User: The target is a HicB family antitoxin from a Bacillota toxin-antitoxin system.

Target sequence: MKKDFNYYMSLNYPVEISVIPEDEGGGYLASIPLLPGCMTDGETVEEAYTNLQDAKREWIIDMLDRGLPINEPNMKPHFSGRFVVRVPKTLHRLLAEESEREGISLNQFVNNSLAFVVGQKLAH

Starting nanobody, numbered sequentially along the chain: QLQLVESGGGLVQAGGSMRLSCAASRNIRFLTMGWHRQAPGKQRELVAKIIFRRTYYADSVKGRFTISRDNTKNTVYLQMNSLKVEDTAVYYCAALEYSTEEDYWGQGTQVTVSS

A model of the two together, with the target as the first chain:
């Protein structure tokens, strides 16, 4: 089922507004956390909020044009199973060596390792 | 897919100035854009980054380097002033897209500062 621009614009997304420290340029940062990267700024809270409405429109259009997922308020987080992690070079080498020793891909070895750690936490 | 192409590198005398450009293949409004550098035998390090009007600089370049962007041209700039020999490195343009959690990197441009 396709949801269009008007559908997403009708949803009530929580907004966050915070003060930008003076040594970082001052003003206010406005963002929609459920729409990753949908943020802007302004000299006043009112300006930042108004600019955020424009940013929301552009952000949603961009995601729809590219066929990318858009989170909705009060829904389960969308989990694609894909994310990026940056690790120290030494750890990267050890992971590659161990995955080769076990005869599986690096991706599969990392996945198994994360599943183990999460499994231990859930057993509590 | 996002392609980043750096330009503007080259040879410059210490104390001189140089401007690097990074052309992006699509809209950069919602991207964190940045410059990193890597000197031979050293780890790649963040030099500067920009998101909207907020900028961040490594301590080693504060006051000498300025990052800026032109969203209408999908281009990010690094203005480097008062260059030092230790600024010699390959400079990489980078972008972080939060919506896809993807990092994008250019191929790099060499900056060589001679004494």
């Amino acid at each position: 089922m396709k949801k269009d621009f008007n559908y997403y614009m009708s949803l009530n997304y929580p907004v966050e507004i915070s003060v930008i420290p003076e040594d970082e340029g001052g003003g206010y940062l406005a963002s929609i956390p459920l729409l990753p990267g949908c943020m802007t700024d302004g000299e006043t809270v009112e300006e930042a909020y108004t600019n955020l409405q424009d940013a929301k429109r552009e952000w949603i259009i961009d995601m729809l044009d590219r066929g990318l997922p858009i989170n909705e308020p009060n829904m389960k987080p969308h989990f694609s199973g894909r994310f990026v992690v940056r690790v120290p070079k030494t750890l990267h080498r050890l992971l590659a060596e161990e995955s080769e020793r076990e005869g599986i891909s690096l991706n599969q070895f990392v996945n198994n390792s994360l599943a183990f750690v999460v499994g231990q936490k859930l057993a509590h | 897919q996002l392609q980043l192409v750096e330009s503007g590198g080259g040879l410059v005398q210490a104390g001189g100035s140089m401007r690097l450009s990074c052309a992006a293949s699509r809209n950069i409004r919602f991207l964190t854009m940045g410059w990193h550098r890597q000197a031979p035998g050293k780890q790649r390090e963040l030099v500067a980054k920009i998101i909207f009007r907020r900028t961040y600089y490594a301590d080693s370049v504060k006051g000498r380097f300025t990052i800026s962007r032109d969203n209408t041209k999908n281009t990010v700039y690094l203005q480097m002033n008062s260059l030092k020999v230790e600024d010699t490195a390959v400079y990489y343009c980078a972008a972080l897209e939060y919506s896809t959690e993807e990092d994008y990197w250019g191929q790099g441009t060499q900056v060589t500062v001679s004494s």

Reply: All the structures and binding effects discussed here are computed predictions, not measurements.

User: How would R26→Y/E97→L in the binder change its interaction with the target?

Reply: It would weaken it, the prediction says. Binder R26 in CDR1 sits near the like-charged target R66, while E97 in CDR3 forms a salt bridge with that arginine. The mutant has no reliable pose, but losing the bridge may outweigh any relief from repulsion.

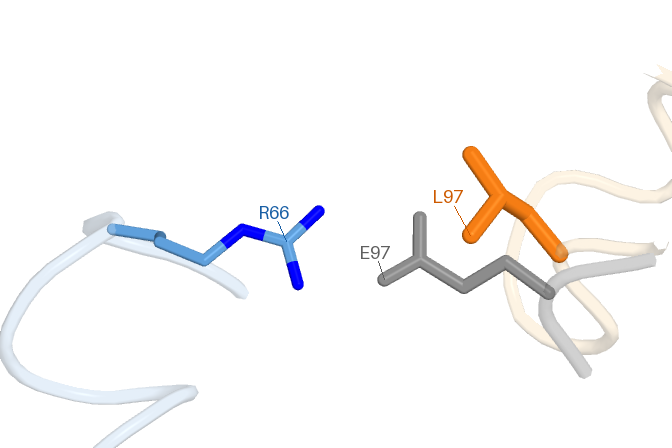
E97→L near target R66, overlaid on the incumbent's pose, with the old side chain gray, the new one orange and target residues blue. These views use one predicted model apiece and draw its polar contacts as dashes; the text follows the consensus of the predictions, so the two can differ.

User: Were the binder to carry Y56→H/T100→Q, how would it fare against the incumbent?

Reply: Likely on par. In CDR2, H56 loses the tyrosine's faint contact with target E24. In CDR3, T100 rests against target L68, whereas the longer, polar glutamine only grazes L68 and R66. Contacts with target G37 and M63 also go, at no evident net cost.

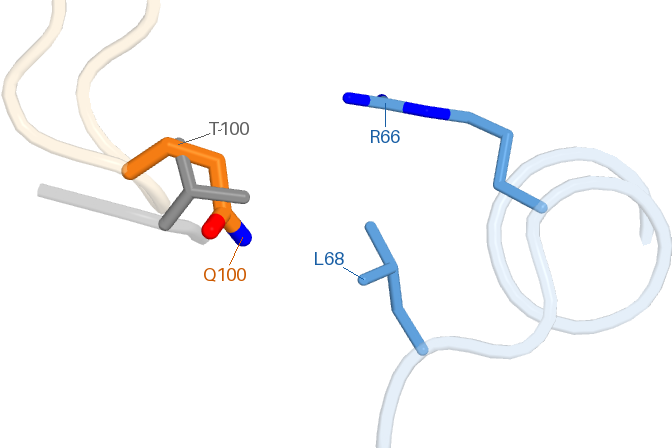
T100→Q beside target R66 and L68.

User: Is F30→V harmful or helpful?

Reply: Harmful to predicted binding. F30 in CDR1 lies against target A55, E58 and W59, and with valine the binder cannot be placed with confidence. Valine is still hydrophobic, but probably too short to cover this part of the helix.

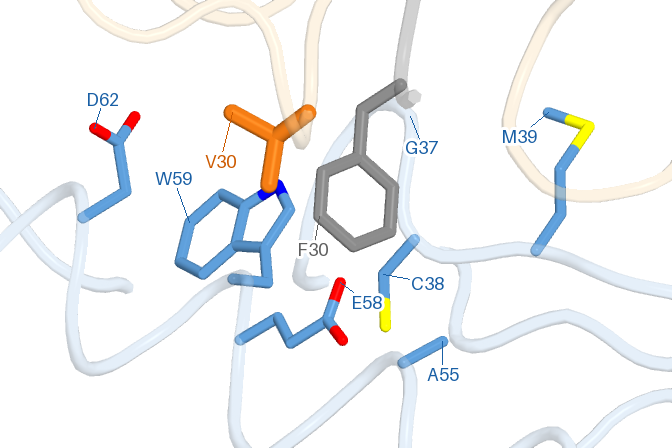
F30→V among target residues including A55, E58 and W59.

User: Is the F30→Y/S99→L mutant a stronger binder than the incumbent?

Reply: No, it is predicted to be weaker. Binder F30 meets the target helix around W59, and S99 in CDR3 touches target M63. The added hydroxyl or the bulkier leucine could crowd that surface, but with two replacements and no dependable pose, the cause stays open.

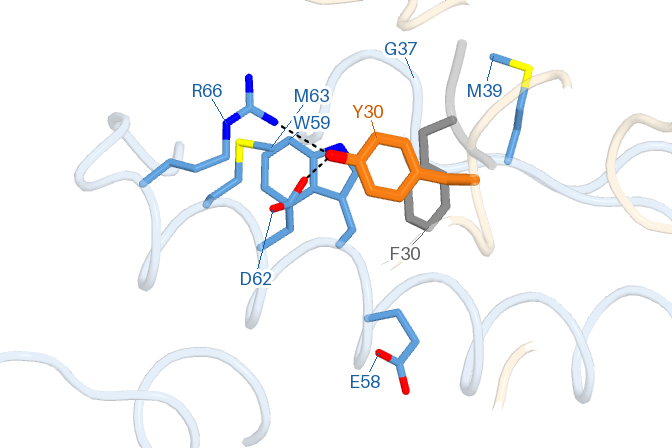
F30→Y near target E58, W59, D62 and M63.

User: Is this binder improved by S99→V?

Reply: It appears not; modelled binding hardly changes. Valine keeps the serine's contact with target M63 and also reaches W59. A small hydrophobic side chain suits those neighbours, yet the extra contact brings no clear benefit.

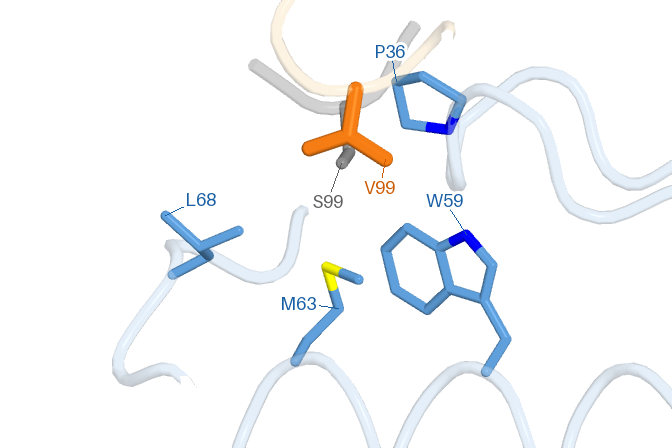
S99→V with target P36, W59, M63 and L68.

User: How would Y56→N change the interaction?

Reply: It likely wouldn't change its predicted strength. Where tyrosine only brushes target E24, asparagine lies against it and forms a hydrogen bond. Binder T55 gains a backbone bond to E24 too, and binder R53 adds contacts with target D41 and E43. The contacts do not explain why the result stays level.

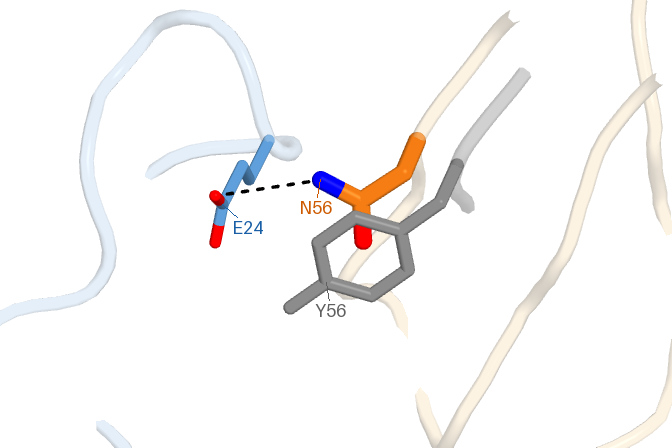
Y56→N beside target E24.

User: With R54→N/Y98→F, how would the binder fare against the incumbent?

Reply: Likely worse. R54 in CDR2 touches target I20 and forms a salt bridge with E24, while Y98 in CDR3 lies on target P36 and G37. No trustworthy pose emerges for the mutant. Short, neutral asparagine cannot keep the bridge, though losing the tyrosine hydroxyl may also matter.

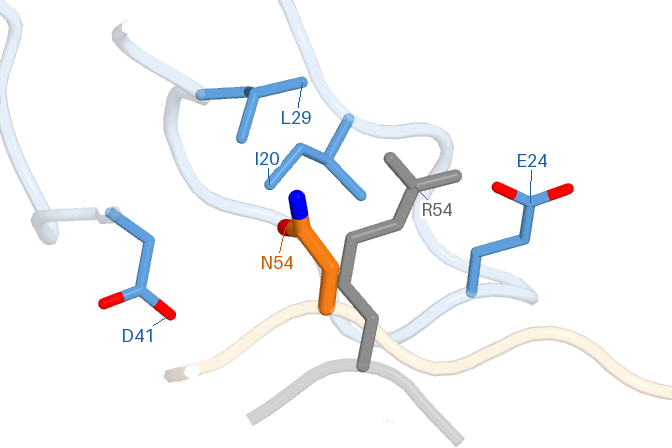
R54→N with target I20, E24, L29 and D41.

User: Does R29→Y/F52→E harm or help?

Reply: It harms, according to the prediction. R29 in CDR1 forms salt bridges with target D54 and E58, and F52 in CDR2 covers target M39 and T40. The mutant's placement is uncertain. Removing a positive charge and adding a negative one plausibly suits this acidic surface poorly, but neither replacement is tested alone.

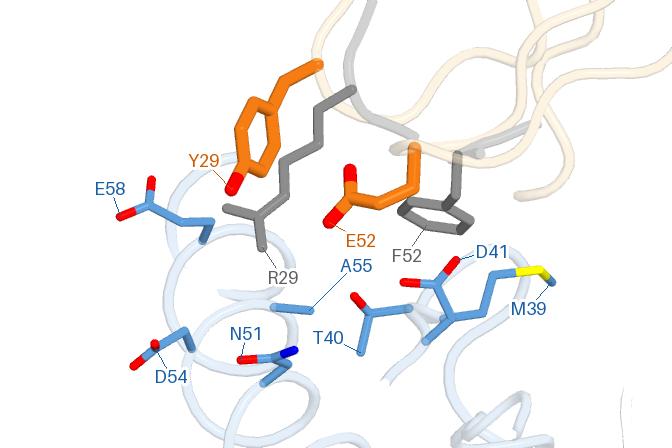
R29→Y/F52→E near target M39, T40, D41, D54 and E58.

User: Does R54→K make a stronger binder than the incumbent?

Reply: No, it is expected to be weaker. Arginine contacts target I20 and pairs with E24, whereas lysine yields no convincing pose. Since the charge is preserved, arginine's reach or its flat, hydrogen-bonding guanidinium group may be what counts.

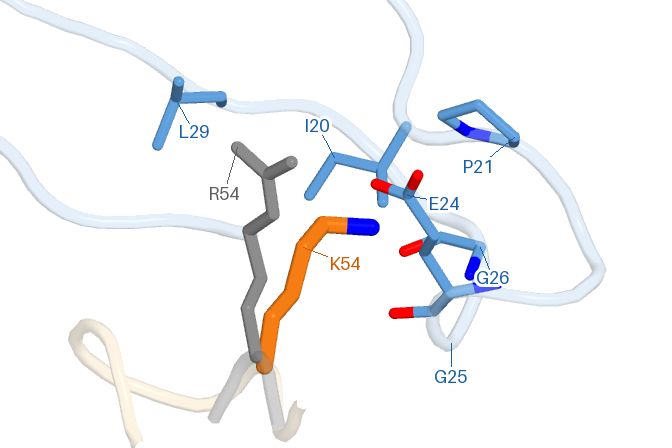
R54→K overlaid on the incumbent's pose, near target I20, E24 and L29.

User: Is the binder improved by D103→N?

Reply: It appears not; predicted binding stays about the same. This CDR3 position makes no lasting contact with the target as either aspartate or asparagine, which may be why its charge matters little. Binder Y98 loses its contact with target G37 without an obvious penalty.

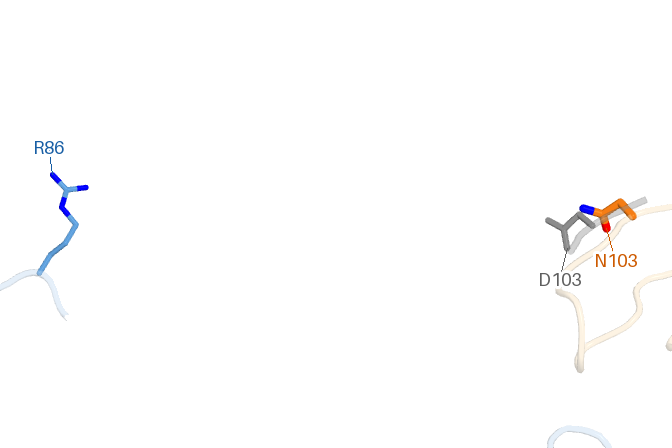
D103→N, shown with target R86.

User: What would R26→W/E97→Q do to the interaction?

Reply: It is predicted to weaken it. Binder R26 no longer carries a charge to repel target R66, but glutamine, though similar in size to E97, cannot form its salt bridge to R66. That loss is a plausible cause. With no reliable pose, the bulky tryptophan cannot be ruled out.

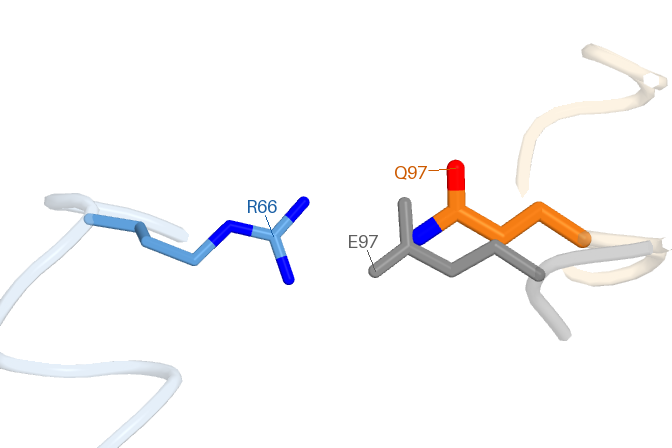
E97→Q overlaid on the incumbent's pose, beside target R66.

User: Were the binder to carry F52→P/Y56→S, how would it compare?

Reply: Likely level with the incumbent. Proline keeps the phenylalanine's contact with target M39 but not T40, and serine gives up the tyrosine's slight touch on target E24. Neither aromatic ring seems essential.

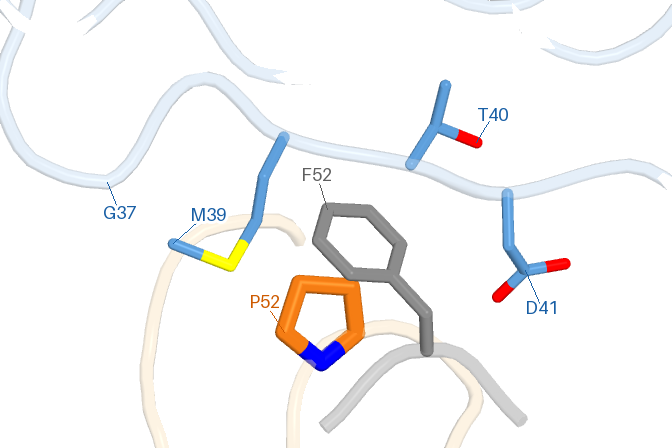
F52→P with target G37, M39, T40 and D41.

User: Is F52→A/S99→V harmful or helpful?

Reply: Helpful in the prediction, and this mutant replaces the starting design as the incumbent. A52 touches target T40 but leaves M39, while V99 keeps the contact with target M63. Binder F30 now reaches target G37, and binder R53 gains a backbone hydrogen bond to target D41. Because S99→V alone is neutral, the alanine probably contributes, by itself or together with valine. A smaller side chain may let CDR2 settle against the target strand.

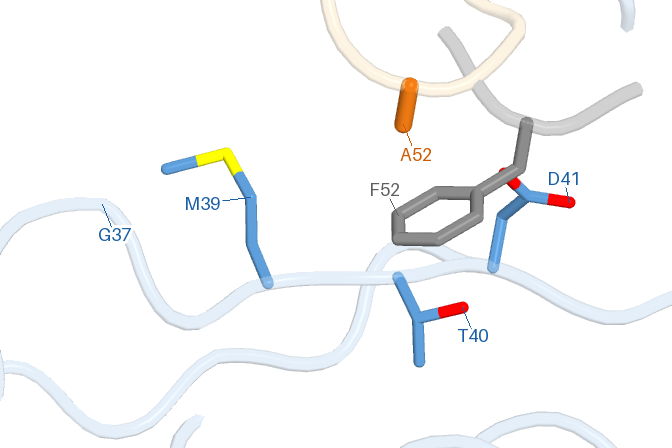
F52→A with target G37, M39, T40 and D41.

User: Is the R53→K mutant a stronger binder than this new incumbent?

Reply: Yes, it is predicted to be stronger, and K53 is carried forward. In CDR2, lysine keeps the arginine's hydrogen bonds to target G26 and D41 and its salt bridge with E43. It loses the bridge to D41 but gains contact with target I20, and binder A52 now touches D41. The slimmer tip may fit better between the target's loop and strand.

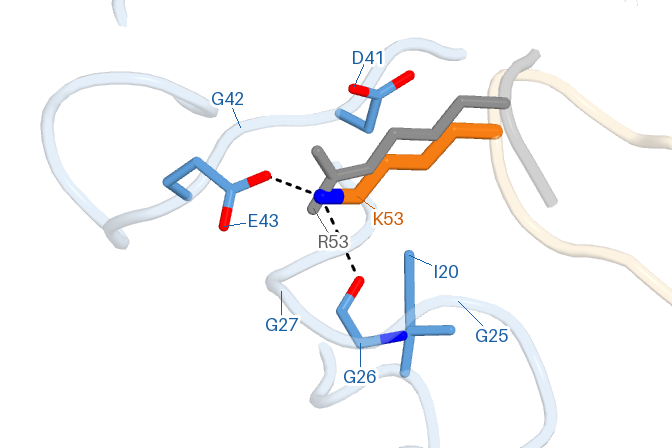
R53→K among target residues including I20, G26, D41 and E43.

User: Is the binder improved by K53→S?

Reply: It appears not; computed binding worsens. Serine hydrogen-bonds to target D41, but lacks lysine's contacts with I20 and G26 and its salt bridge to E43. Binder A52, R54 and T55 lose contacts as well. A long, positive side chain here seems to anchor the surrounding loop.

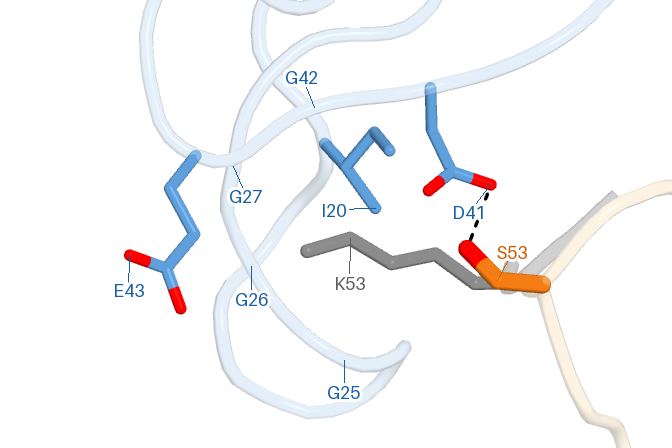
K53→S among target residues including I20, G26, D41 and E43.

User: How would R54→L change the interaction?

Reply: It would be expected to weaken it. Leucine keeps contact with target I20 and adds L29, but forfeits the salt bridge to E24. Binder A52 and K53 lose contacts with the target strand, although binder T100 gains one with target L68. Hydrophobic contact apparently cannot stand in for what arginine supplies.

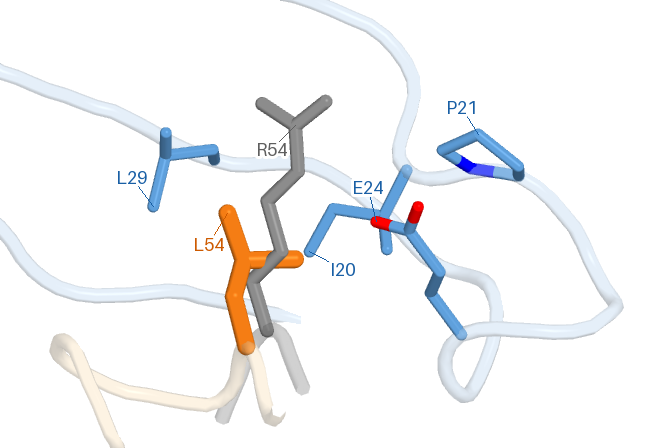
R54→L with target I20, P21, E24 and L29.

User: If the binder carried T55→D, how would it fare against the incumbent?

Reply: Likely worse. T55 in CDR2 hydrogen-bonds to the backbone of target E24 through both its own backbone and its side chain. Aspartate holds no stable contact, and binder A52 and K53 lose some packing. Its negative charge may be repelled by this acidic target loop.

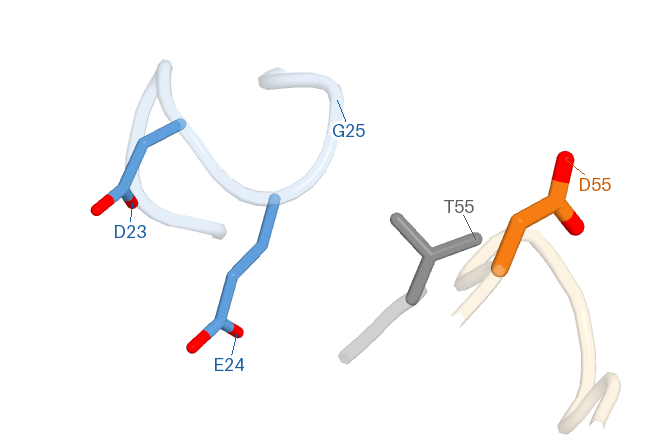
T55→D beside target D23, E24 and G25.

User: On the current incumbent, is Y56→N harmful or helpful?

Reply: Helpful, as modelled, so N56 is kept. Tyrosine has no persistent target contact here, while the shorter asparagine hydrogen-bonds to target E24. The same replacement is neutral in the starting design, which suggests that its value depends on the other changes, perhaps those nearby in CDR2.

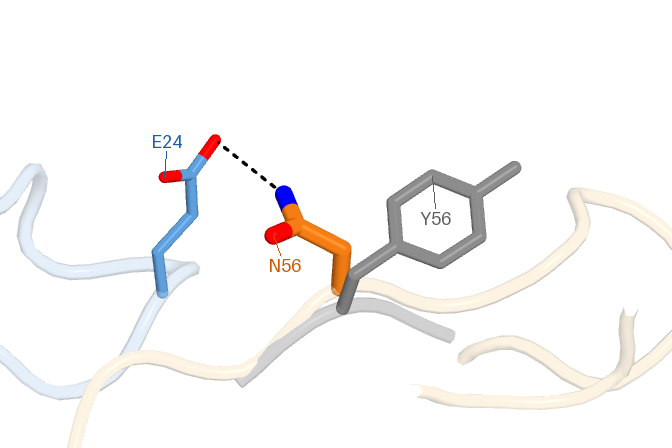
Y56→N with target E24.

User: Is the E97→Y mutant a stronger binder than the incumbent?

Reply: No, it is predicted to be far weaker. Tyrosine cannot make the salt bridge between binder E97 and target R66, and no credible pose remains. This single replacement supports the idea that the bridge matters in the earlier paired replacements too, though the ring's bulk may add to the damage.

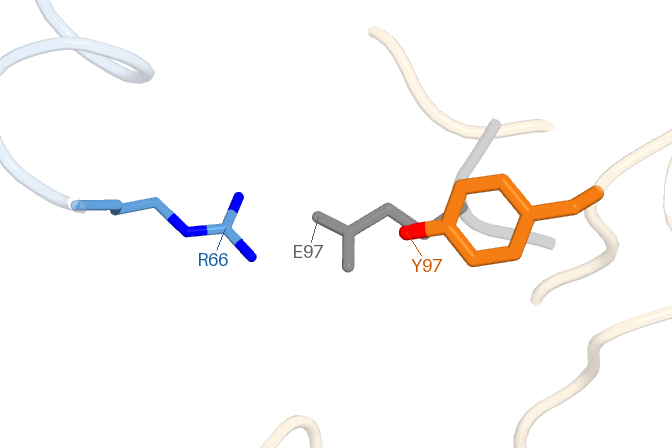
E97→Y overlaid on the incumbent's pose, beside target R66.

User: Which design comes out best, and what does this target want from a binder?

Reply: The best carries F52→A/R53→K/Y56→N/S99→V. It is predicted to bind far better than the start, with moderate confidence in the modelled interface.

Its sequence is: QLQLVESGGGLVQAGGSMRLSCAASRNIRFLTMGWHRQAPGKQRELVAKIIAKRTNYADSVKGRFTISRDNTKNTVYLQMNSLKVEDTAVYYCAALEYVTEEDYWGQGTQVTVSS

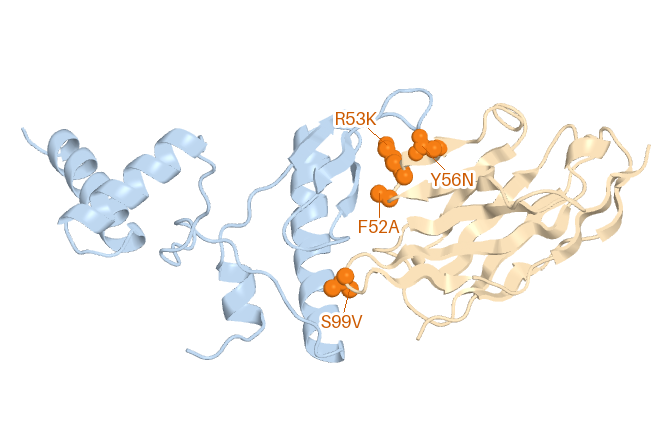
The whole final complex, with the target pale blue, the binder pale orange and side chains that differ from the start as orange spheres.

The predictions favor a binder that meets the target's acidic patches with positive charges and hydrogen bonds. In CDR2, that means a small alanine at 52 against target T40 and D41, lysine at 53 reaching target E43, and R54, T55 and N56 gathered around target E24. Shape matters alongside charge, since lysine is preferred at 53 and arginine at 54.

In CDR1, they favor phenylalanine at 30 against target A55, E58 and W59. Binder R29 pairs with target D54 and E58, though its contribution is not isolated. In CDR3, they favor glutamate at 97 opposite target R66, with binder Y98 on target P36 and G37, and a compact residue at 99 against target M63. Binder positions 100 and 103 appear more tolerant.

The changes they disfavor are shrinking binder F30, shortening K53 to serine, replacing R54, placing an acid at 55 or possibly 52, and giving up the negative charge at 97.